# Designing a minibinder for a UbiD family decarboxylase

The target is a UbiD family decarboxylase from Bdellovibrionota, possibly a single domain of it.

Target sequence: MKIKLKTCTEEELWKYVAVHLKEKGIDTILVGGAVVAIYTKGLYRSGDLDFVRASMFTEGLEEAMNEIGFMKFDARRYAHPECKHLLIEFPGGPPLGIGEDYLIKPQEVKIGKTIIKIFSPTDCVKDRLASYIYFKSMEGLNQAVLVAQEQDVNFASIKKWCEGENALWAFEDLVEKLKKN

Starting binder: MLSEETQAKLDEFLEKAEEVRKEMGPEHDSVVEVLKEMFEAAIEKYEGDEEKLLKAAQKQHNRAVGYMKYF

This is the structural model for those sequences.
């Protein structure tokens, strides 16, 4: 798979990295702000790609990343000298609050023989609302609104999840902003 | 009103969450405040049922800590 690292989009880099890792036996799920960028067709742009590992055994992650020129520069992040606009990050833990009481069902995309994974639009909204609820991030709320405007999302599921987070007010804020737009 | 034992357990949840916050850095400053607010709401919601209160608080604590590590 060929890529122009200097100018690649979040989606192009996701597919490039995720396919390479999967072919090395490292199954990942794209999460976070890059998912917003993909589902909003670039209305939002992210500065990094966040990958959670889908399996417990991910030996050789750093070696696999080095094979495609991405070098680790701190505990969680990788950079490529030809890709100055996007970083690769592996968060310190899984999105437990989104998946602990719910089975995570990522969207699957087939690239040749390889299956790669990304948060569903509904889980992306939950992810962004978690940032709003726990980190008081207005950016998180605004990104959730953008995704819900551009994609079909399961509002009943999002509402139920917000209730389980003791944060029904966050769901009400989402709906209120959607009505104004 | 809460028993002294239950209040101590809630305080312990907040203390442990604060330890994680300090390890993760200043961008997580709000999470322990949010957790405390959720505890205050849960105290009202489960008035008279300290077993349900502590179960809810444990779940809220686990989620707050998990989100600090994820984000």
């Amino acid at each position: 798979m060929k890529i122009k690292l200097k100018t690649c989009t979040e989606e192009e880099l996701w597919k490039y990295v995720a396919v390479h890792l999967k072919e090395k036996g490292i199954d990942t799920i794209l999460v976070g702000g890059a998912v917003v960028a993909i589902y909003t067709k670039g209305l939002y742009r992210s500065g990094d790609l966040d990958f959670v590992r889908a399996s417990m055994f991910t030996e050789g992650l750093e070696e696999a990343m080095n094979e495609i020129g991405f070098m680790k520069f701190d505990a969680r992040r990788y950079a490529h000298p030809e890709c100055k606009h996007l970083l690769i990050e592996f968060p310190g833990g899984p999105p437990l609050g989104i998946g602990e009481d719910y089975l995570i069902k990522p969207q699957e995309v087939k690239i040749g023989k390889t299956i790669i994974k990304i948060f569903s639009p509904t889980d992306c909204v939950k992810d962004r609302l978690a940032s709003y609820i726990y980190f008081k991030s207005m950016e998180g709320l605004n990104q959730a609104v953008l995704v819900a405007q551009e994609q079909d999302v399961n509002f009943a599921s999002i509402k139920k999840w917000c209730e389980g987070e003791n944060a029904l007010w966050a769901f009400e804020d989402l709906v209120e902003k959607l009505k104004k737009n | 009103m809460l028993s002294e034992e239950t209040q101590a357990k809630l305080d312990e949840f907040l203390e442990k969450a604060e330890e994680v916050r300090k390890e993760m850095g200043p961008e997580h400053d709000s999470v322990v405040e949010v957790l405390k607010e959720m505890f205050e709401a849960a105290i009202e919601k489960y008035e008279g049922d300290e077993e349900k209160l502590l179960k809810a608080a444990q779940k809220q604590h686990n989620r707050a800590v998990g989100y600090m590590k994820y984000f």

All structures and binding outcomes here are computed predictions, not measurements.

## Round 1: tyrosine 70 to phenylalanine

In the binder's third helix, Tyr70 rests against the target's Val31, Val52, Pro91 and Pro95 and hydrogen-bonds to Asp127. With phenylalanine, is predicted binding tightened or loosened?

Result: Greatly loosened. No reliable bound arrangement emerges, suggesting that the missing hydroxyl matters.

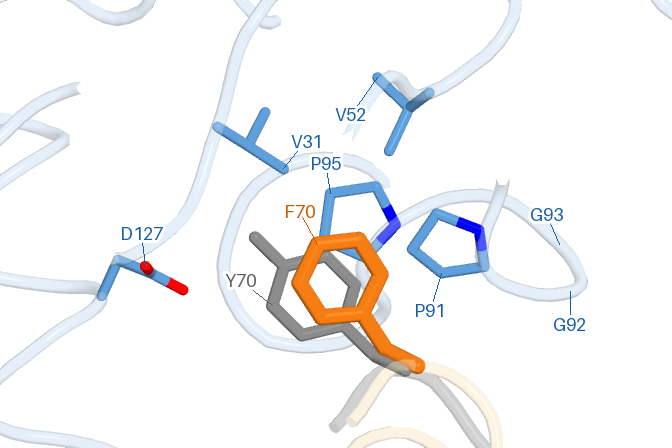
Tyrosine 70 to phenylalanine near Pro95 and Asp127, with the old side chain gray, the new orange and target residues blue. Only one of the repeated predictions is pictured each time, with dashes for its possible hydrogen bonds; the description keeps to bonds found in a majority of the models.

## Round 2: glutamate 27 to aspartate

The binder's loop residue Glu27 grazes the target's Phe135. Does aspartate strengthen or weaken the modelled complex?

Result: Strengthens it, and Asp27 is carried forward. It also just brushes Phe135, while the binder's Glu33 loses a salt bridge to the target's Lys136. These contacts leave the gain unexplained.

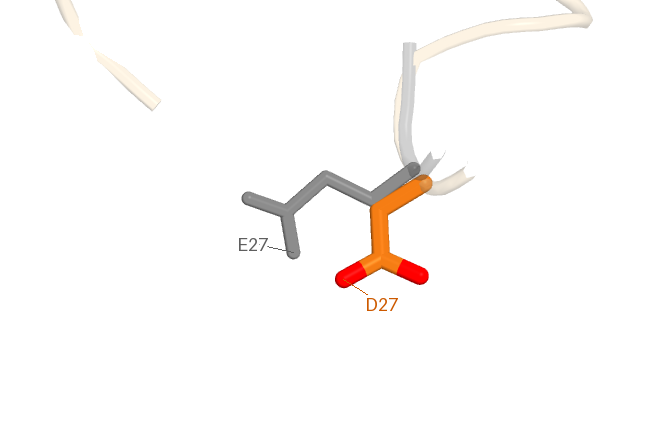
Glutamate 27 to aspartate, with no target residue close enough to draw.

## Round 3: aspartate 27 to arginine, histidine 28 to serine, lysine 69 to leucine

The binder's Asp27 brushes the target's Phe135, His28 leans on it, and Lys69 makes backbone hydrogen bonds to the target's Arg76 and Gly92. If we make these mutations, do we lose predicted affinity?

Result: No, we gain it, and all three stay. Arg27 and Ser28 only skim Phe135, and Leu69 keeps just the Arg76 bond. No single mutation can be credited.

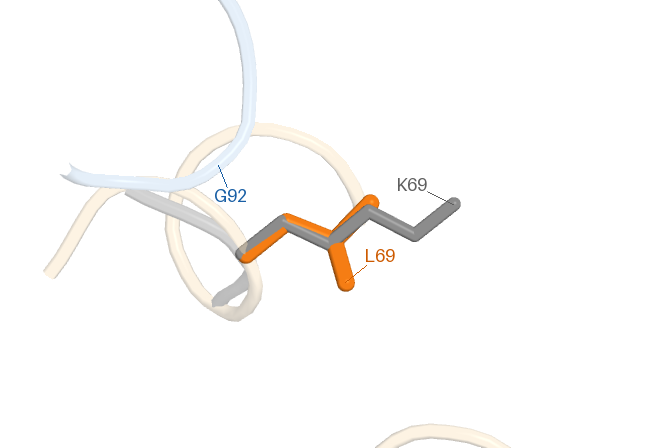
Lysine 69 to leucine beside the target's Gly92.

## Round 4: arginine 63 to glutamate, methionine 68 to phenylalanine, tyrosine 70 to glutamine

In the binder's third helix, Arg63 forms a salt bridge with the target's Glu165, Met68 grazes Phe135, and Tyr70 bonds to Asp127. Which direction does predicted binding move?

Result: Sharply downward, with no dependable placement. Charge repulsion at Glu165 and the loss of Tyr70's ring are both plausible causes.

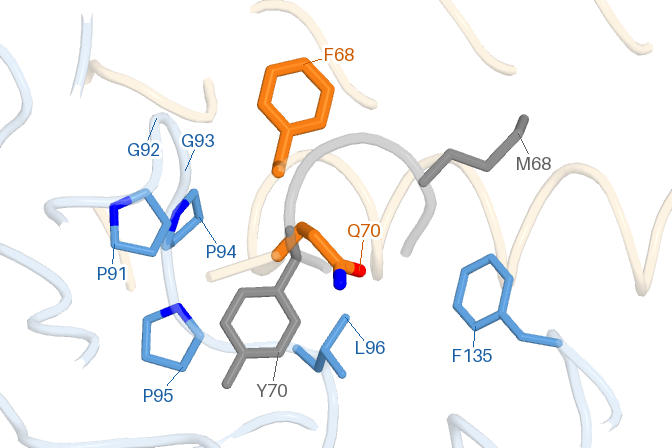
Tyrosine 70 to glutamine and methionine 68 to phenylalanine near the target's Pro91, Pro95 and Phe135.

## Round 5: arginine 63 to glycine

The binder's Arg63 lies against the target's Glu165, pairing with its charge. Is the glycine variant predicted to bind worse than the running best?

Result: Yes, far worse. Gly63 makes no lasting contact. Losing the salt bridge probably hurts, and glycine may also destabilize the helix.

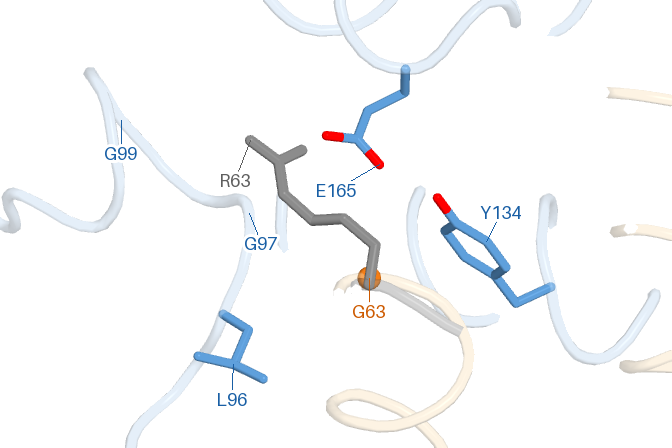
Arginine 63 to glycine near the target's Gly97 and Glu165.

## Round 6: arginine 63 to tyrosine

With tyrosine replacing the binder's Arg63, partner of the target's Glu165, is predicted binding tightened or loosened?

Result: Much loosened. The binder finds no convincing position, so bulk apparently cannot replace arginine's charge and reach.

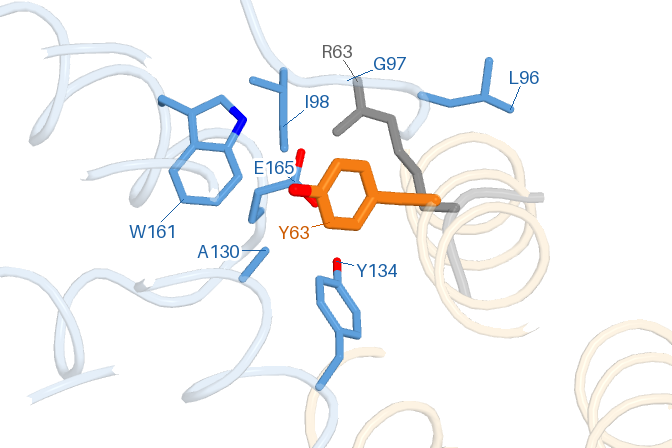
Arginine 63 to tyrosine near the target's Trp161 and Glu165.

## Round 7: methionine 38 to histidine

In the binder's second helix, Met38 sits against the target's Tyr134. Does histidine strengthen or weaken the modelled complex?

Result: Strengthens it, and His38 joins the running best. It touches both Tyr134 and Asn166. The binder's Tyr67 gains a hydrogen bond to the target's Glu165, while Ala64 loses contact with Tyr134. A polar ring may suit this partly polar patch.

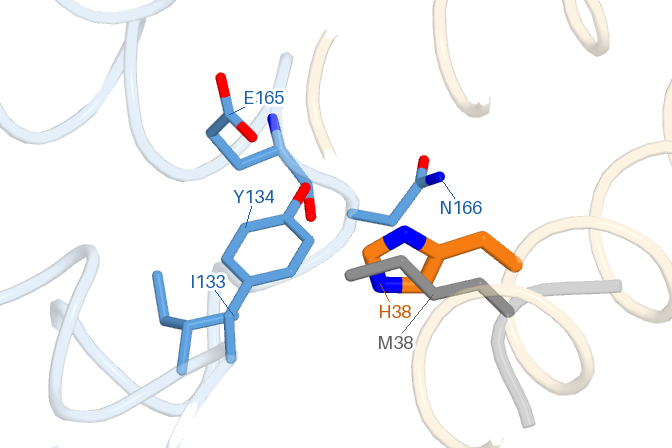
Methionine 38 to histidine beside the target's Tyr134 and Asn166.

## Round 8: valine 31 to alanine

The binder's Val31, in its second helix, nestles against the target's Tyr134 and Phe135. If we substitute alanine, do we lose predicted affinity?

Result: Yes, affinity falls. Ala31 has only a backbone hydrogen bond to Tyr134, and new binder contacts with the target's Tyr102 do not compensate. Alanine is probably too small to cover the rings.

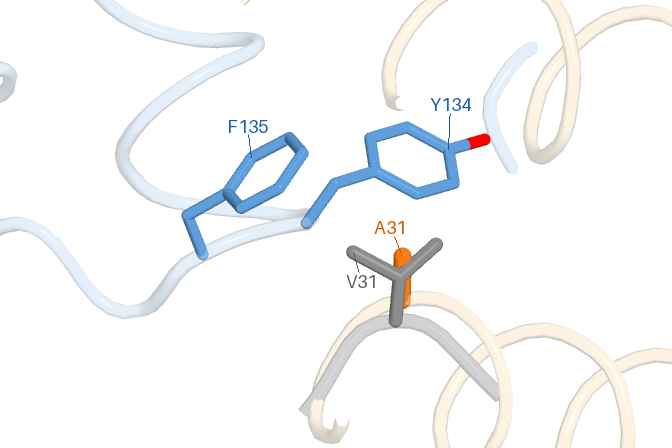
Valine 31 to alanine beside the target's Tyr134 and Phe135.

## Round 9: phenylalanine 71 to valine

The binder's last residue, Phe71, lies against the target's Asp127, Ala130, Ser131 and Phe135. Which direction does predicted binding move with valine?

Result: Steeply downward. Val71 bonds to Arg76 through its backbone but keeps only Phe135 of those neighbours, and the binder's Tyr67 loses the target's Glu165. Valine likely underfills the site.

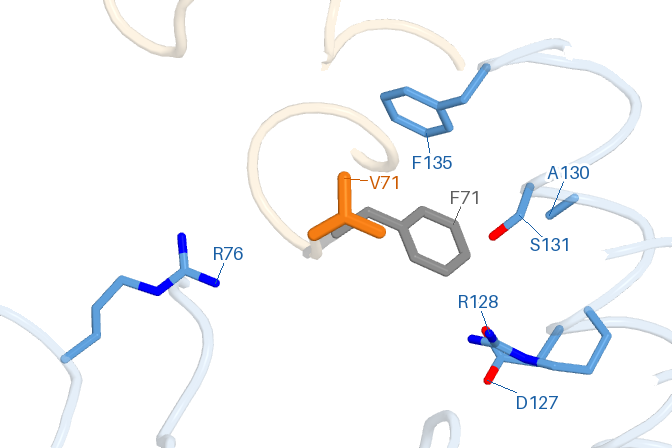
Phenylalanine 71 to valine near the target's Asp127, Ser131 and Phe135.

## Round 10: tyrosine 67 to glutamate

The binder's Tyr67, in its third helix, contacts the target's Gly97, Ala130 and Tyr134 and hydrogen-bonds to Glu165. Is the glutamate variant predicted to bind worse than the running best?

Result: Yes, much worse, with no trustworthy complex. Glutamate removes the ring's packing and probably repels Glu165.

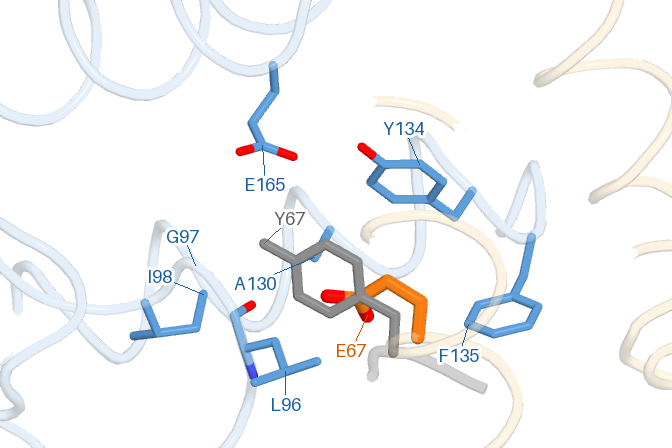
Tyrosine 67 to glutamate near the target's Ala130, Tyr134 and Glu165.

## Round 11: tyrosine 70 to phenylalanine

In the running best, Tyr70 touches the target's Val31, Pro91 and Pro95 and hydrogen-bonds to Asp127. With phenylalanine here, is predicted binding tightened or loosened?

Result: Greatly loosened. Phe70 reaches Val31, Val52 and Pro91 but loses Pro95 and Asp127. The hydroxyl seems to anchor the ring.

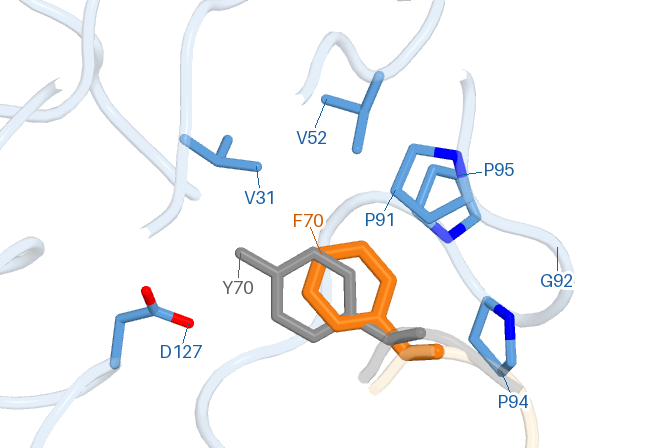
Tyrosine 70 to phenylalanine near the target's Val31, Pro91 and Asp127.

## Round 12: glutamine 60 to lysine, tyrosine 67 to glutamate, tyrosine 70 to phenylalanine

The binder's Gln60 skims the target's Asn166, while Tyr67 and Tyr70 bond to Glu165 and Asp127. Do these mutations strengthen or weaken the modelled complex?

Result: They weaken it severely, leaving its arrangement uncertain. Either tyrosine mutation is damaging alone, so Lys60 cannot be judged.

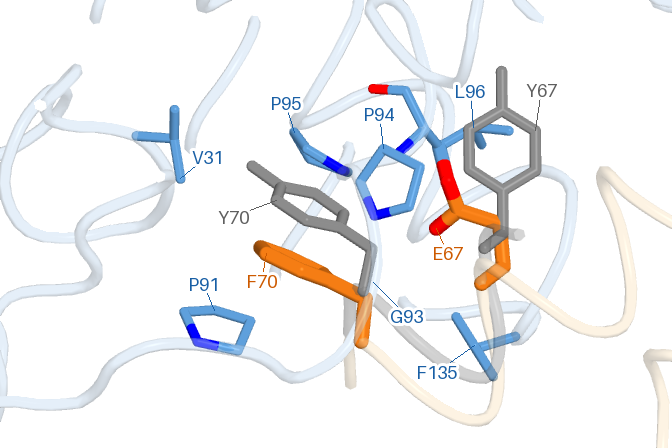
Tyrosine 70 to phenylalanine and tyrosine 67 to glutamate near the target's Pro95 and Phe135.

## Round 13: valine 34 to tyrosine

In the binder's second helix, Val34 touches the target's Tyr134. If we substitute tyrosine, do we lose predicted affinity?

Result: Yes, it falls steeply. Tyr34 adds contact with Ile133 and hydrogen bonds to the backbone of Glu165 and Asn166. However, the binder's His38 loses Tyr134 and Tyr67 packs less against Glu165, suggesting that the ring crowds its neighbours.

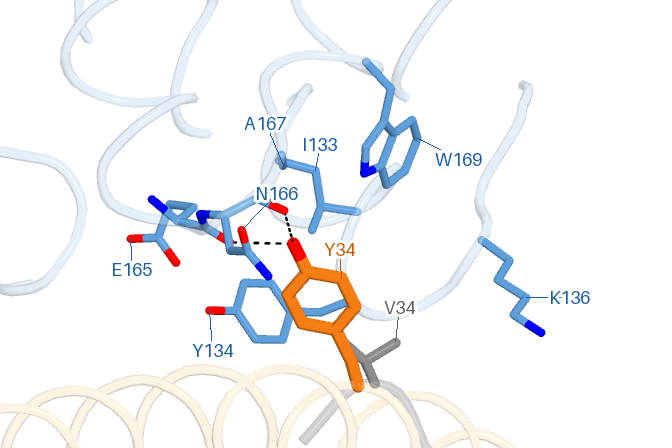
Valine 34 to tyrosine near the target's Ile133, Tyr134 and Asn166.

## Round 14: arginine 27 to valine, alanine 64 to asparagine, phenylalanine 71 to histidine

The binder's Arg27 grazes the target's Phe135, Ala64 has no persistent contact, and Phe71 lies against Ala130, Ser131 and Phe135. Which direction does predicted binding move?

Result: Far downward, with no credible docking. Polar histidine may suit Phe71's site poorly, though the mutations cannot be separated.

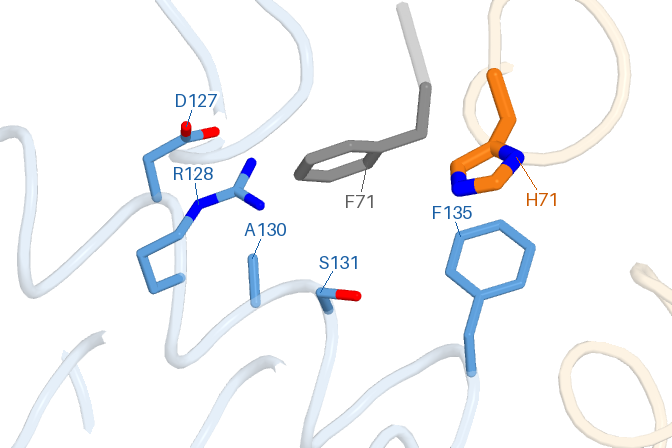
Phenylalanine 71 to histidine near the target's Ala130 and Phe135.

## Round 15: glutamine 60 to lysine, arginine 63 to serine, phenylalanine 71 to tyrosine

The binder's Gln60 skims the target's Asn166, Arg63 bonds to Gly164 and Glu165, and Phe71 stretches from Asp127 to Phe135. Is this variant predicted to bind worse than the running best?

Result: Yes, far worse. Lys60 pairs with Glu165 and Tyr71 hydrogen-bonds to Asp127, but Ser63 and Tyr67 lose Glu165. Given the earlier rounds, removing Arg63 is the likeliest cause.

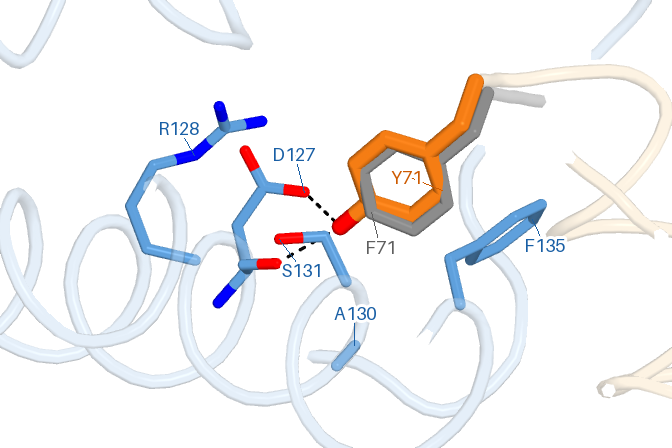
Phenylalanine 71 to tyrosine near the target's Asp127 and Phe135.

## Round 16: serine 28 to valine, valine 31 to alanine, leucine 69 to alanine

The binder's Ser28 brushes the target's Phe135, Val31 covers Tyr134 and Phe135, and Leu69's backbone bonds to Arg76 and, in the running best, Gly92. Is predicted binding tightened or loosened?

Result: Much loosened. Val28 and Ala31 both contact Phe135, but Ala69 loses Gly92 and the binder's Tyr67 loses the target's Glu165. Ala31, harmful alone, probably contributes.

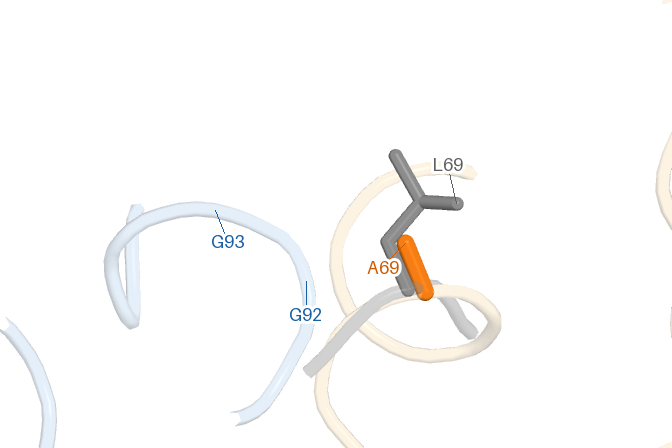
Leucine 69 to alanine beside the target's Gly92 and Gly93.

## What does this target want from a binder?

The best design comes from round 7 and carries Arg27, Ser28, His38 and Leu69. It has a confidently modelled interface and is predicted to bind far better than the starting binder.

Final binder: MLSEETQAKLDEFLEKAEEVRKEMGPRSDSVVEVLKEHFEAAIEKYEGDEEKLLKAAQKQHNRAVGYMLYF

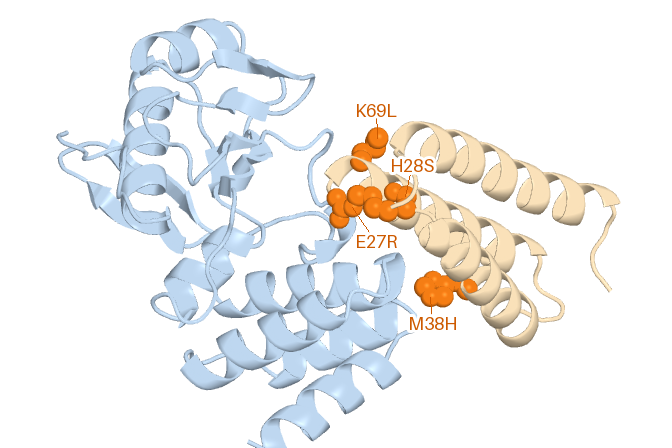
The final complex, with the target pale blue, the binder pale orange and side chains that differ from the start as orange spheres.

The predictions favor an interface carried by the binder's third helix and tail. It needs arginine at 63 and tyrosine at 67 to engage the target's Glu165, tyrosine at 70 to bond to Asp127, and phenylalanine at 71 against Ala130, Ser131 and Phe135. On the second helix, they favor compact valines at 31 and 34 against the target's Tyr134, and histidine at 38 reaching Asn166. Binder positions 27, 28 and 69 appear more tolerant.

They argue against removing the charge at 63 or the hydroxyl at 70, placing an acid at 67, shrinking 31 or 71, and putting a bulky ring at 34, even one that adds hydrogen bonds.